A tryptophan on one of the target's helices offers its broad indole ring to the binder, with an aspartate and an arginine as its sequence neighbours. The target is a bacterial HAD-IA family hydrolase, possibly a single domain of it, and the binder is a 71-residue minibinder.

Target sequence: MSSYRAYIFDLDGTITNTMVVWLDLFRQALAHFKVPSPEDSMIMKYTHDWREMVNLGLPEEKVLEFSSYMTEKAHTHLPEAAFHVGAYETLDSLKNNREKIAIFSNMDRPLFESAIKHRNLHTITSVTIAGTDVPHRKPKPDGILRALELLKIPKKEHTNVVYIGDKETDIQSARAAGVTSILYYPASHQNMYKLEELKLHKPDRIITDWSQLLT

Starting binder: SSYKFLKKTLKRMLKNSANEIFDDLGIKDEKEKEKFKERIKKGLDSGDKTKEFQRIVLDLAFKYFKYQYFE

Modelled complex:
């Protein structure tokens, strides 16, 4: 078995099981606004277009109020989401093997710091990149390139660095940075994201369980 | 009042994270960027309820969600 030169991880949806928490909060918001809750895949359309809120049955004049409610609830509760099964153990194993690790998120730095500290991820690595630390967020390569700089990875070795994420913008960012893209696609995401749509962005590798990263 | 948290968050997003917004809008001129930011800030402060303004705010709010919670 050969290890990669370095490991860069997305946070939300990859290390942490934030999508389940977000869906739960979204369903609570729908109930608060007296909108019947649809299937998970219908709710996921909200992440792409506020017009889908109207299609869910929320009156247009309530969309701003709903968005404000969701922003407040998500800000409070998403940093508390549990790890995906096996995620912390994988990170801890890499740390104990003295592997180079970075964590990169499109999050603003204050929220990201809270999420890192709450989960003791600062004991895994001090190399963390927030969205506000770079000129452009994912899908641009900026955050990954910054991580490579901080980890002191020579350019000739970038193709042996992996970026692990769960979304199309993660795949796009990794490819733009010239690193290996690993798509994390756990069972909990199968009703939320279509694998075939993610594969259109050409990840180099797909794992469905954290135990698969080091094999 | 119910929009206070969202207003503060969107103003912070415009200050710190506007590059992607301007790329999407095709706005490259620095004067136009500043005019856009001022228009949004003024509308948020005054409680602009025009359909056009509300749609812009909603587009910004959804970009915020994507950055903070999905990406």
């Amino acid at each position: 078995m050969s290890s990669y030169r370095a490991y860069i991880f997305d946070l939300d949806g990859t290390i942490t099981n934030t999508m389940v928490v977000w869906l739960d909060l979204f369903r609570q918001a729908l109930a608060h606004f007296k909108v019947p809750s649809p299937e998970d895949s219908m709710i996921m359309k909200y992440t792409h277009d506020w017009r889908e809120m109207v299609n869910l049955g929320l009156p247009e004049e309530k969309v701003l109020e709903f968005s404000s409610y969701m922003t407040e609830k998500a800000h409070t509760h998403l940093p508390e989401a549990a790890f995906h099964v096996g995620a912390y153990e994988t990170l801890d194993s890499l740390k104990n093997n003295r592997e180079k690790i970075a964590i990169f998120s499109n999050m603003d730095r204050p929220l990201f710091e809270s999420a890192i500290k709450h989960r003791n991820l600062h004991t895994i690595t001090s190399v963390t990149i927030a969205g506000t630390d770079v000129p452009h967020r994912k899908p641009k390569p900026d955050g990954i390139l910054r991580a490579l700089e901080l980890l002191k990875i020579p350019k000739k070795e970038h193709t042996n660095v992996v970026y692990i994420g769960d979304k199309e913008t993660d795949i796009q960012s990794a490819r733009a940075a010239g690193v290996t893209s690993i798509l994390y696609y756990p069972a909990s995401h199968q009703n939320m994201y279509k694998l075939e749509e993610l594969k259109l962005h050409k990840p180099d590798r797909i794992i469905t369980d954290w135990s698969q990263l080091l094999t | 009042s119910s929009y206070k948290f969202l207003k503060k968050t969107l103003k912070r997003m415009l200050k710190n994270s506007a590059n992607e917004i301007f790329d999407d809008l095709g706005i490259k001129d620095e004067k136009e960027k500043e005019k856009f930011k001022e228009r949004i800030k003024k509308g948020l402060d005054s409680g602009d309820k025009t359909k056009e303004f509300q749609r812009i705010v909603l587009d910004l709010a959804f970009k915020y969600f994507k950055y903070q919670y999905f990406e």

That tryptophan is the target's W50. The binder's fourth helix runs past it toward the target's W22 and K167, while its first helix lies against the target helix carrying S68 and H75. All structures and binding changes here are predicted by a computational model, and none is measured. Each candidate carries mutations in the binder and is compared with the baseline, the best design so far.

Q: Can M13Y be regarded as beneficial for predicted engagement of the target?

A: Yes, it is predicted to be beneficial. M13, in the binder's first helix, has no lasting contact with the target, and the tyrosine only grazes target R137. An aromatic ring can lie favorably against an arginine, but so light a touch hardly explains the gain. M13Y enters the baseline.

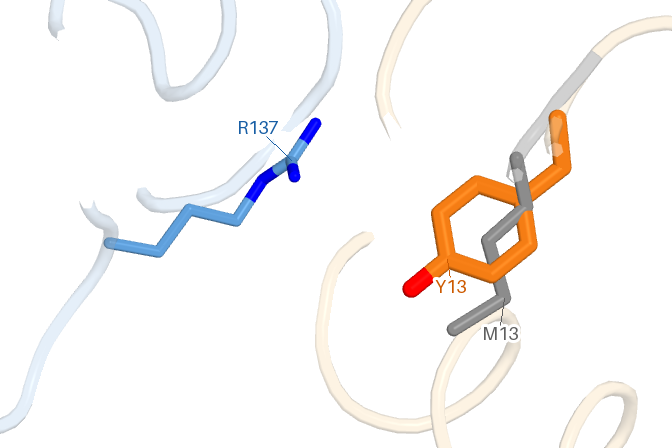
M13Y near target R137, with the old side chain in gray, the new one in orange and target residues in blue. These views use one predicted model apiece and draw its polar contacts as dashes; only those that persist from model to model count as bonds in the text.

Q: Quick sanity check on Y67Q+Q68L: predicted gain, loss, or wash?

A: Loss. In the fourth helix, Y67 rests against target N106 and R137 and shares a backbone hydrogen bond with M107. Glutamine keeps only a backbone bond to N106. Binder Q68 hydrogen-bonds to both the side chain and backbone of target D108, which leucine's hydrocarbon side chain cannot do. Either mutation could be responsible, and the baseline stands.

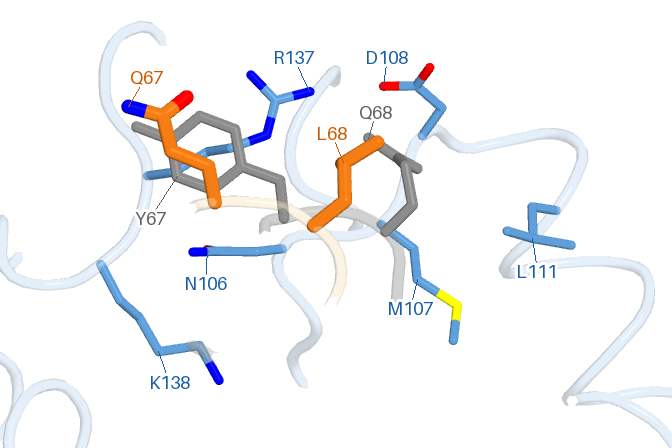
Y67Q+Q68L beside target N106, M107, D108 and R137.

Q: How does S1Y+F70E affect the binder's predicted affinity?

A: Predicted affinity decreases sharply. Position 1 makes no steady contact with either side chain. F70, at the end of the fourth helix, nestles among target M19, W22, M44 and K167, with a backbone hydrogen bond to the lysine. Glutamate merely brushes K167. Putting a charge in this largely greasy pocket is the likelier cause, though it is not tested alone. Neither mutation is kept.

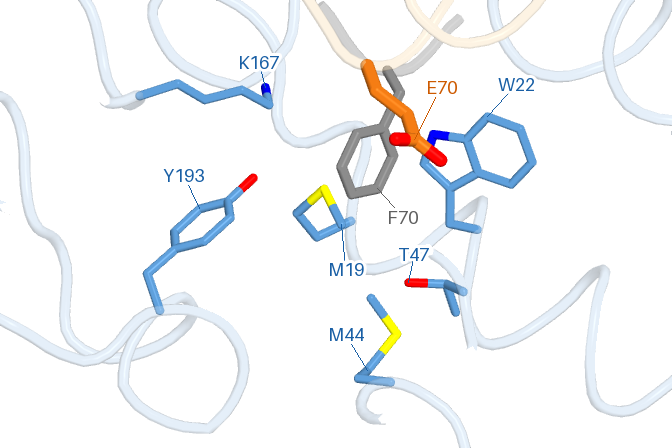
F70E among target M19, W22, M44 and K167.

Q: In your opinion, does F62N+K66R push predicted affinity up or down?

A: Up. F62, in the fourth helix, lies across target T47, H48, D49 and W50. Asparagine stays against D49 and W50 and adds hydrogen bonds to both, including the W50 backbone. Binder K66 has no steady partner, while arginine just reaches target T47 and H48. This stretch seems to welcome polar partners, although the credit cannot be divided. Both mutations join the baseline.

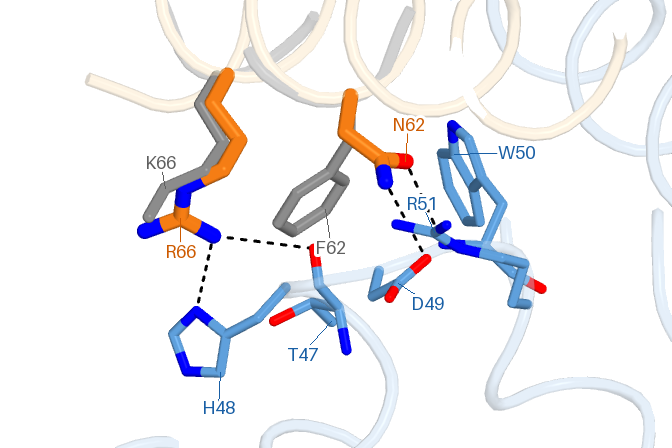
F62N+K66R along target T47, H48, D49 and W50.

Q: Does L6E weaken the modelled interaction with the target?

A: Yes, it weakens it greatly. L6, in the first helix, sits against target S68 and bonds to it through the backbone. Glutamate shifts to a hydrogen bond with target S67, while binder F5, V57 and Y64 each lose a contact. The new bond probably cannot repay the cost of putting a charge between the helices. L6 stays.

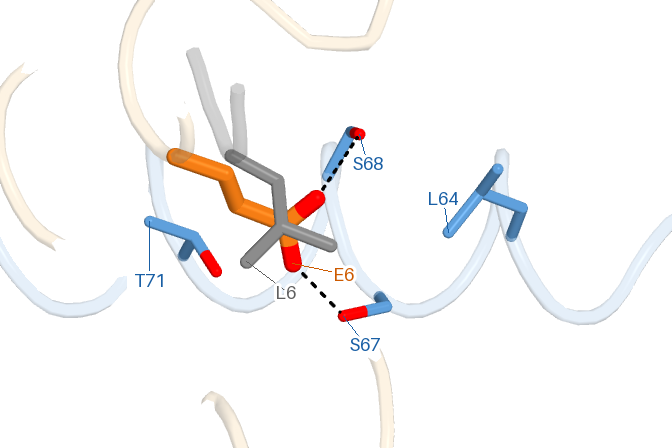
L6E beside target L64, S67, S68 and T71.

Q: Is F5N expected to benefit engagement of the target?

A: No, it is predicted to be highly detrimental. The ring of F5, also in the first helix, covers target T71, E72 and H75. Asparagine scarcely reaches T71 and E72, and a new hydrogen bond from binder T9 to target H75 does not rescue the candidate. This patch appears to need a broad surface against it, so F5 stays.

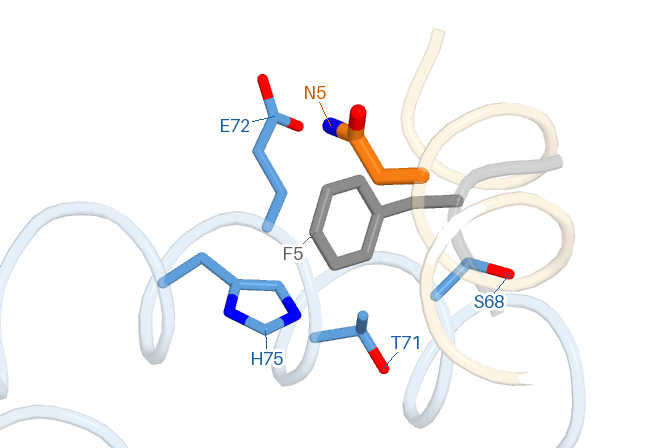
F5N facing target T71, E72 and H75.

Q: A quick check on L58Y+F70N: gain, loss, or wash in the model?

A: A heavy loss. L58, in the fourth helix, fits against target W50, R51, V63 and L64, whereas tyrosine retains only R51 and V63. Asparagine at 70 keeps the backbone bond to target K167 but gives up the contacts with M19, W22 and M44. Both positions lose nonpolar packing, and either could account for the drop. The baseline is unchanged.

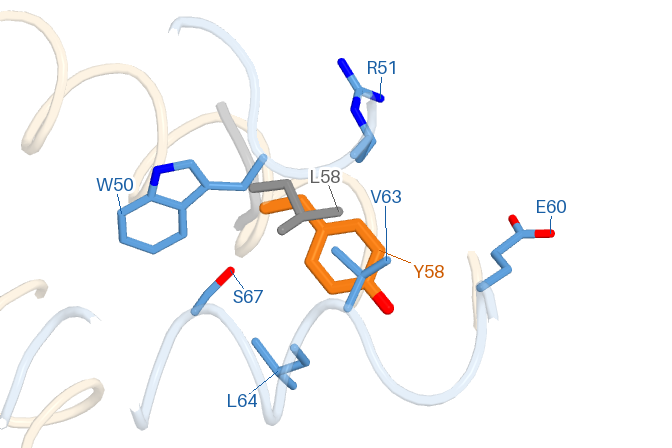
L58Y among target W50, R51, V63 and L64.

Q: What effect does R66S+F70W have on computed affinity?

A: Computed affinity falls steeply. Serine at 66 hydrogen-bonds to the backbone of target H48 and touches W50, where arginine only skims T47 and H48. Tryptophan at 70 still meets target W22, but turns toward A74, L78 and L111, leaving M19, M44 and the backbone bond to K167. The larger ring may not fit where phenylalanine sits, though the serine may contribute too. Both are dropped.

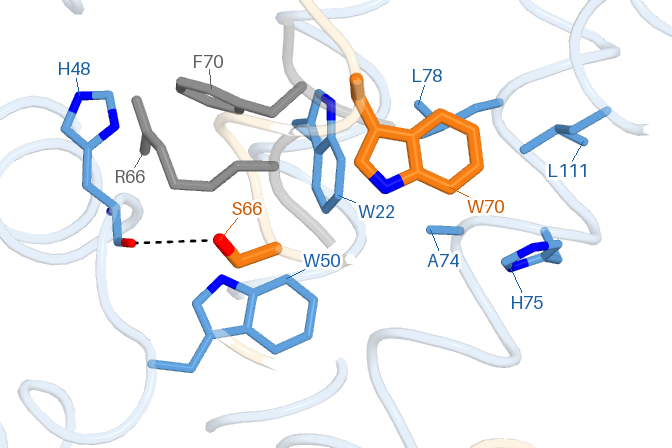
R66S+F70W with target W22, H48, W50, A74, L78 and L111.

Q: Would you expect Y67S+Y69V to move affinity up or down?

A: Down, and far down, in the prediction. Serine at 67 loses the backbone bond to target M107 and only grazes N106, M107 and R137. Binder Y69 lies against target A74, H75, L78 and L111 and hydrogen-bonds to H75, whereas valine reaches just W22 and L78. Shrinking both rings probably leaves the end of the fourth helix poorly supported. The baseline holds.

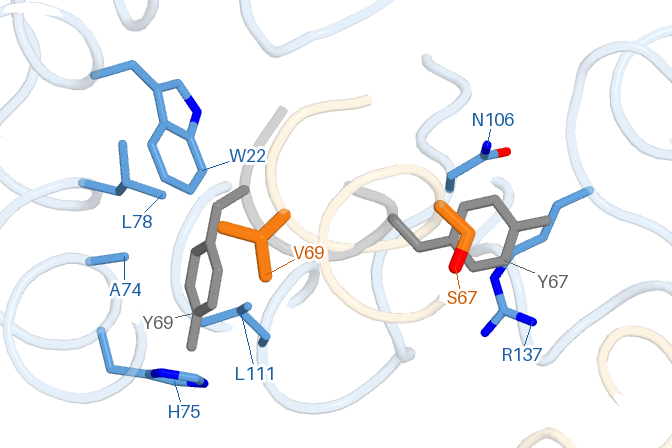
Y67S+Y69V near target W22, H75, L78, N106 and R137.

Q: Is L6K+R55F predicted to weaken the interaction?

A: Yes, severely. Lysine at 6 loses leucine's hold on target S68 and only brushes T71. In the fourth helix, phenylalanine at 55 settles against target R51, which the old arginine hardly reaches. Together with L6E, this suggests that position 6 dislikes a charge of either sign, although R55F is not tested separately. Neither is carried forward.

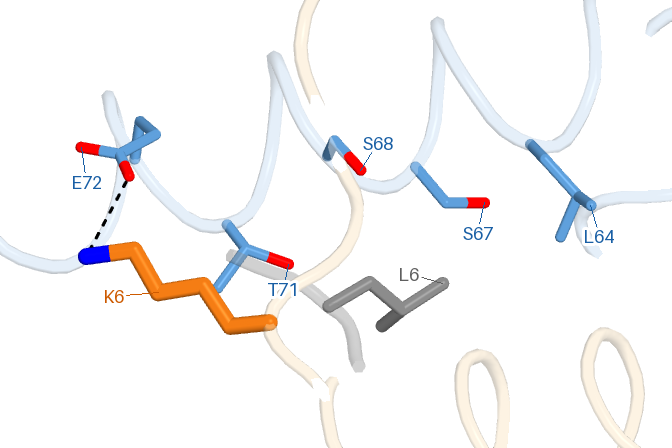
L6K beside target S67, S68 and T71.

Q: Can V57I+E71N be counted as beneficial in the model?

A: No, it is strongly detrimental to predicted binding. V57, in the fourth helix, rests on target L64, and isoleucine nearly loses that contact despite being larger. E71, the binder's terminal residue, hydrogen-bonds to target N106 and, through the backbone, to K138. Asparagine makes neither bond. Losing this polar anchor may matter, but the isoleucine could share the blame. The candidate is set aside.

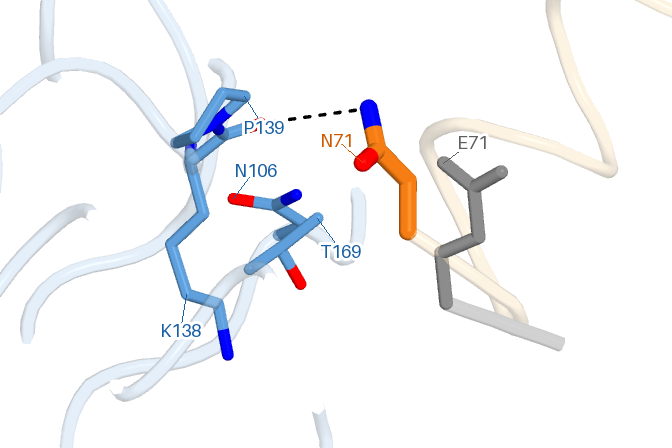
E71N near target N106, K138 and T169, with the old binder laid onto the new pose.

Q: Sanity check on R55N+Y69F: a computed gain, loss, or wash?

A: Gain. Asparagine at 55 hydrogen-bonds to target R51, replacing an arginine that faces a like charge. Phenylalanine at 69 stays against target A74, H75 and L78, but loses L111 and the hydrogen bond to H75. Binder Y64 now bonds to that histidine instead, and binder K51 forms a salt bridge with target E60. The hydroxyl at 69 thus seems dispensable, though neither mutation can claim the gain alone. Both enter the baseline.

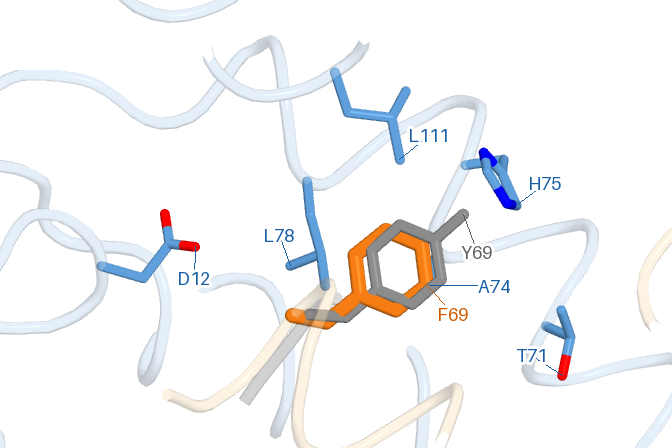
Y69F against target A74, H75 and L78.

Q: What does F70L+E71D do to predicted affinity?

A: It has no discernible effect on predicted affinity. Like phenylalanine, leucine at 70 contacts target M19, W22 and T47 and keeps the backbone bond to K167. Aspartate at 71 loses the hydrogen bonds to target N106 but stays against it, keeping the charge and the backbone bond to K138. A well-fitting hydrophobic side chain may therefore suffice at 70, aromatic or not. The baseline remains.

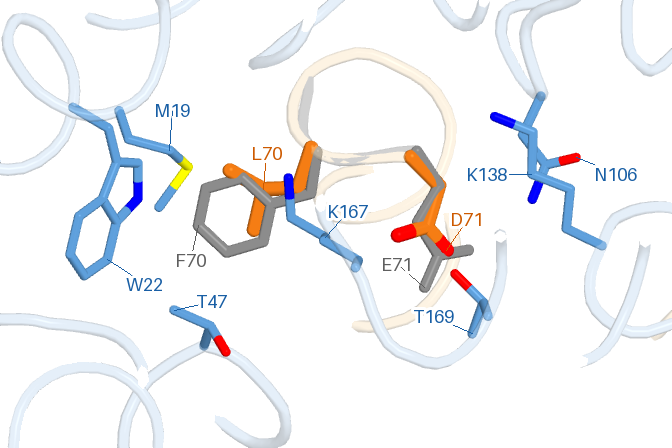
F70L+E71D among target M19, W22, T47, N106, K138 and K167.

Q: What is your view of D59E+F69M: does modelled affinity go up or down?

A: Down, by a wide margin. Glutamate at 59 preserves aspartate's salt bridge with target R51. Methionine at 69 keeps target A74, H75 and L78 and adds W22, so the mutated residues' own contacts do not explain the drop. Elsewhere, binder K51 loses its salt bridge, N55 its hydrogen bond and Y64 its packing against target H75, perhaps reflecting a shifted helix. Both mutations are dropped.

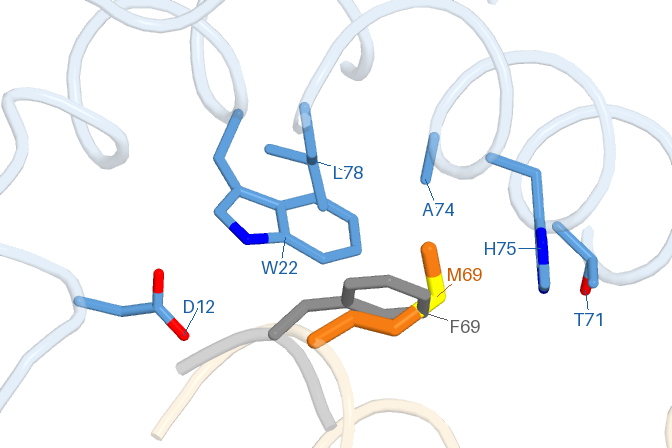
F69M among target W22, A74, H75 and L78.

Q: Does S2A weaken the computed interaction?

A: Yes, it weakens it. S2, just ahead of the first helix, lightly touches target E65 and S68. Alanine leans on E65, and far along the chain binder R66 loses its hydrogen bond to the backbone of target T47. Serine may suit these polar surroundings better, but the contacts give no clear reason. S2 stays.

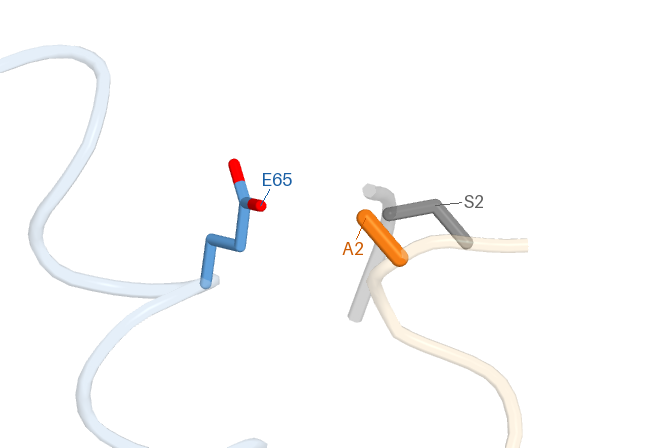
S2A beside target E65.

Q: Is L58K beneficial for predicted engagement of the target?

A: No, it comes out far worse, and the model cannot place this candidate reliably, so its contacts are unknown. L58 sits against target R51, V63 and L64. Lysine would bring a positive charge to a nonpolar patch beside an arginine, a plausible but unconfirmed cause. L58 stays.

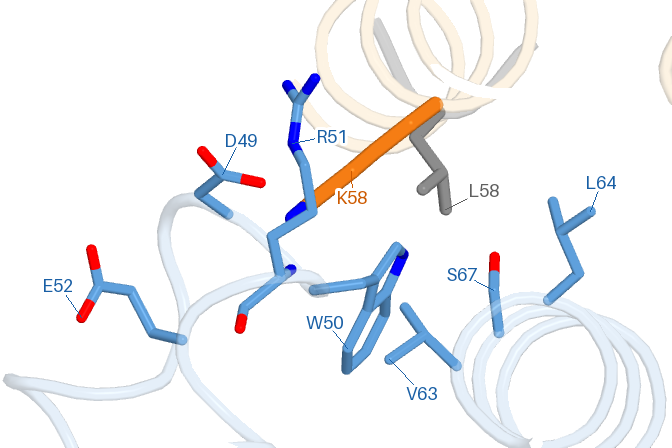
L58K near target R51, V63 and L64, with the variant laid onto the earlier design's pose.

The best design overall carries M13Y+R55N+F62N+K66R+Y69F. Its predicted binding is far better than that of the starting binder, and its interface is modelled with confidence.

Final binder: SSYKFLKKTLKRYLKNSANEIFDDLGIKDEKEKEKFKERIKKGLDSGDKTKEFQNIVLDLANKYFRYQFFE

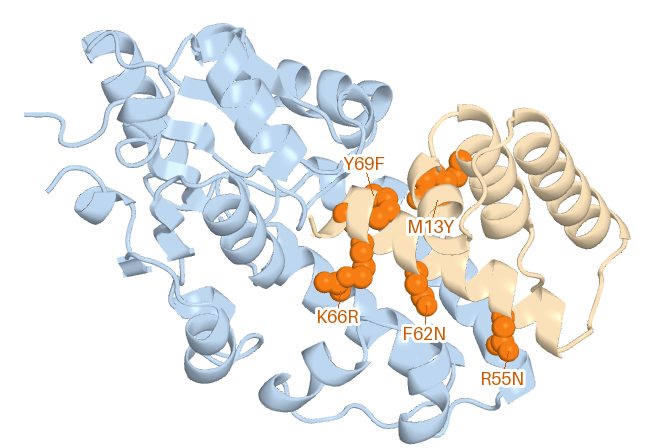
The whole final complex, with the target in pale blue, the binder in pale orange and the side chains that differ from the start as orange spheres.

The predictions favor a binder with well-fitted hydrophobic anchors: F5 over target T71, E72 and H75, L6 against S68, and L58 against V63 and L64. At the end of the fourth helix they favor rings at 67 and 69, and phenylalanine or possibly leucine at 70, facing target M19 and W22.

Around these anchors, the favored side chains are polar: N55 and D59 for target R51, N62 and R66 for the stretch from T47 to W50, Q68 for D108, and an acidic residue at 71 beside N106 and K138. Much of this evidence comes from paired mutations, so individual preferences remain tentative.

The model argues against charges at 6, 58 or 70, a small polar residue at 5, and shrinking the rings at 67 and 69. Extra bulk at 58 or 70 also appears only in candidates that fare poorly, and a new hydrogen bond does not seem to make up for a lost hydrophobic anchor.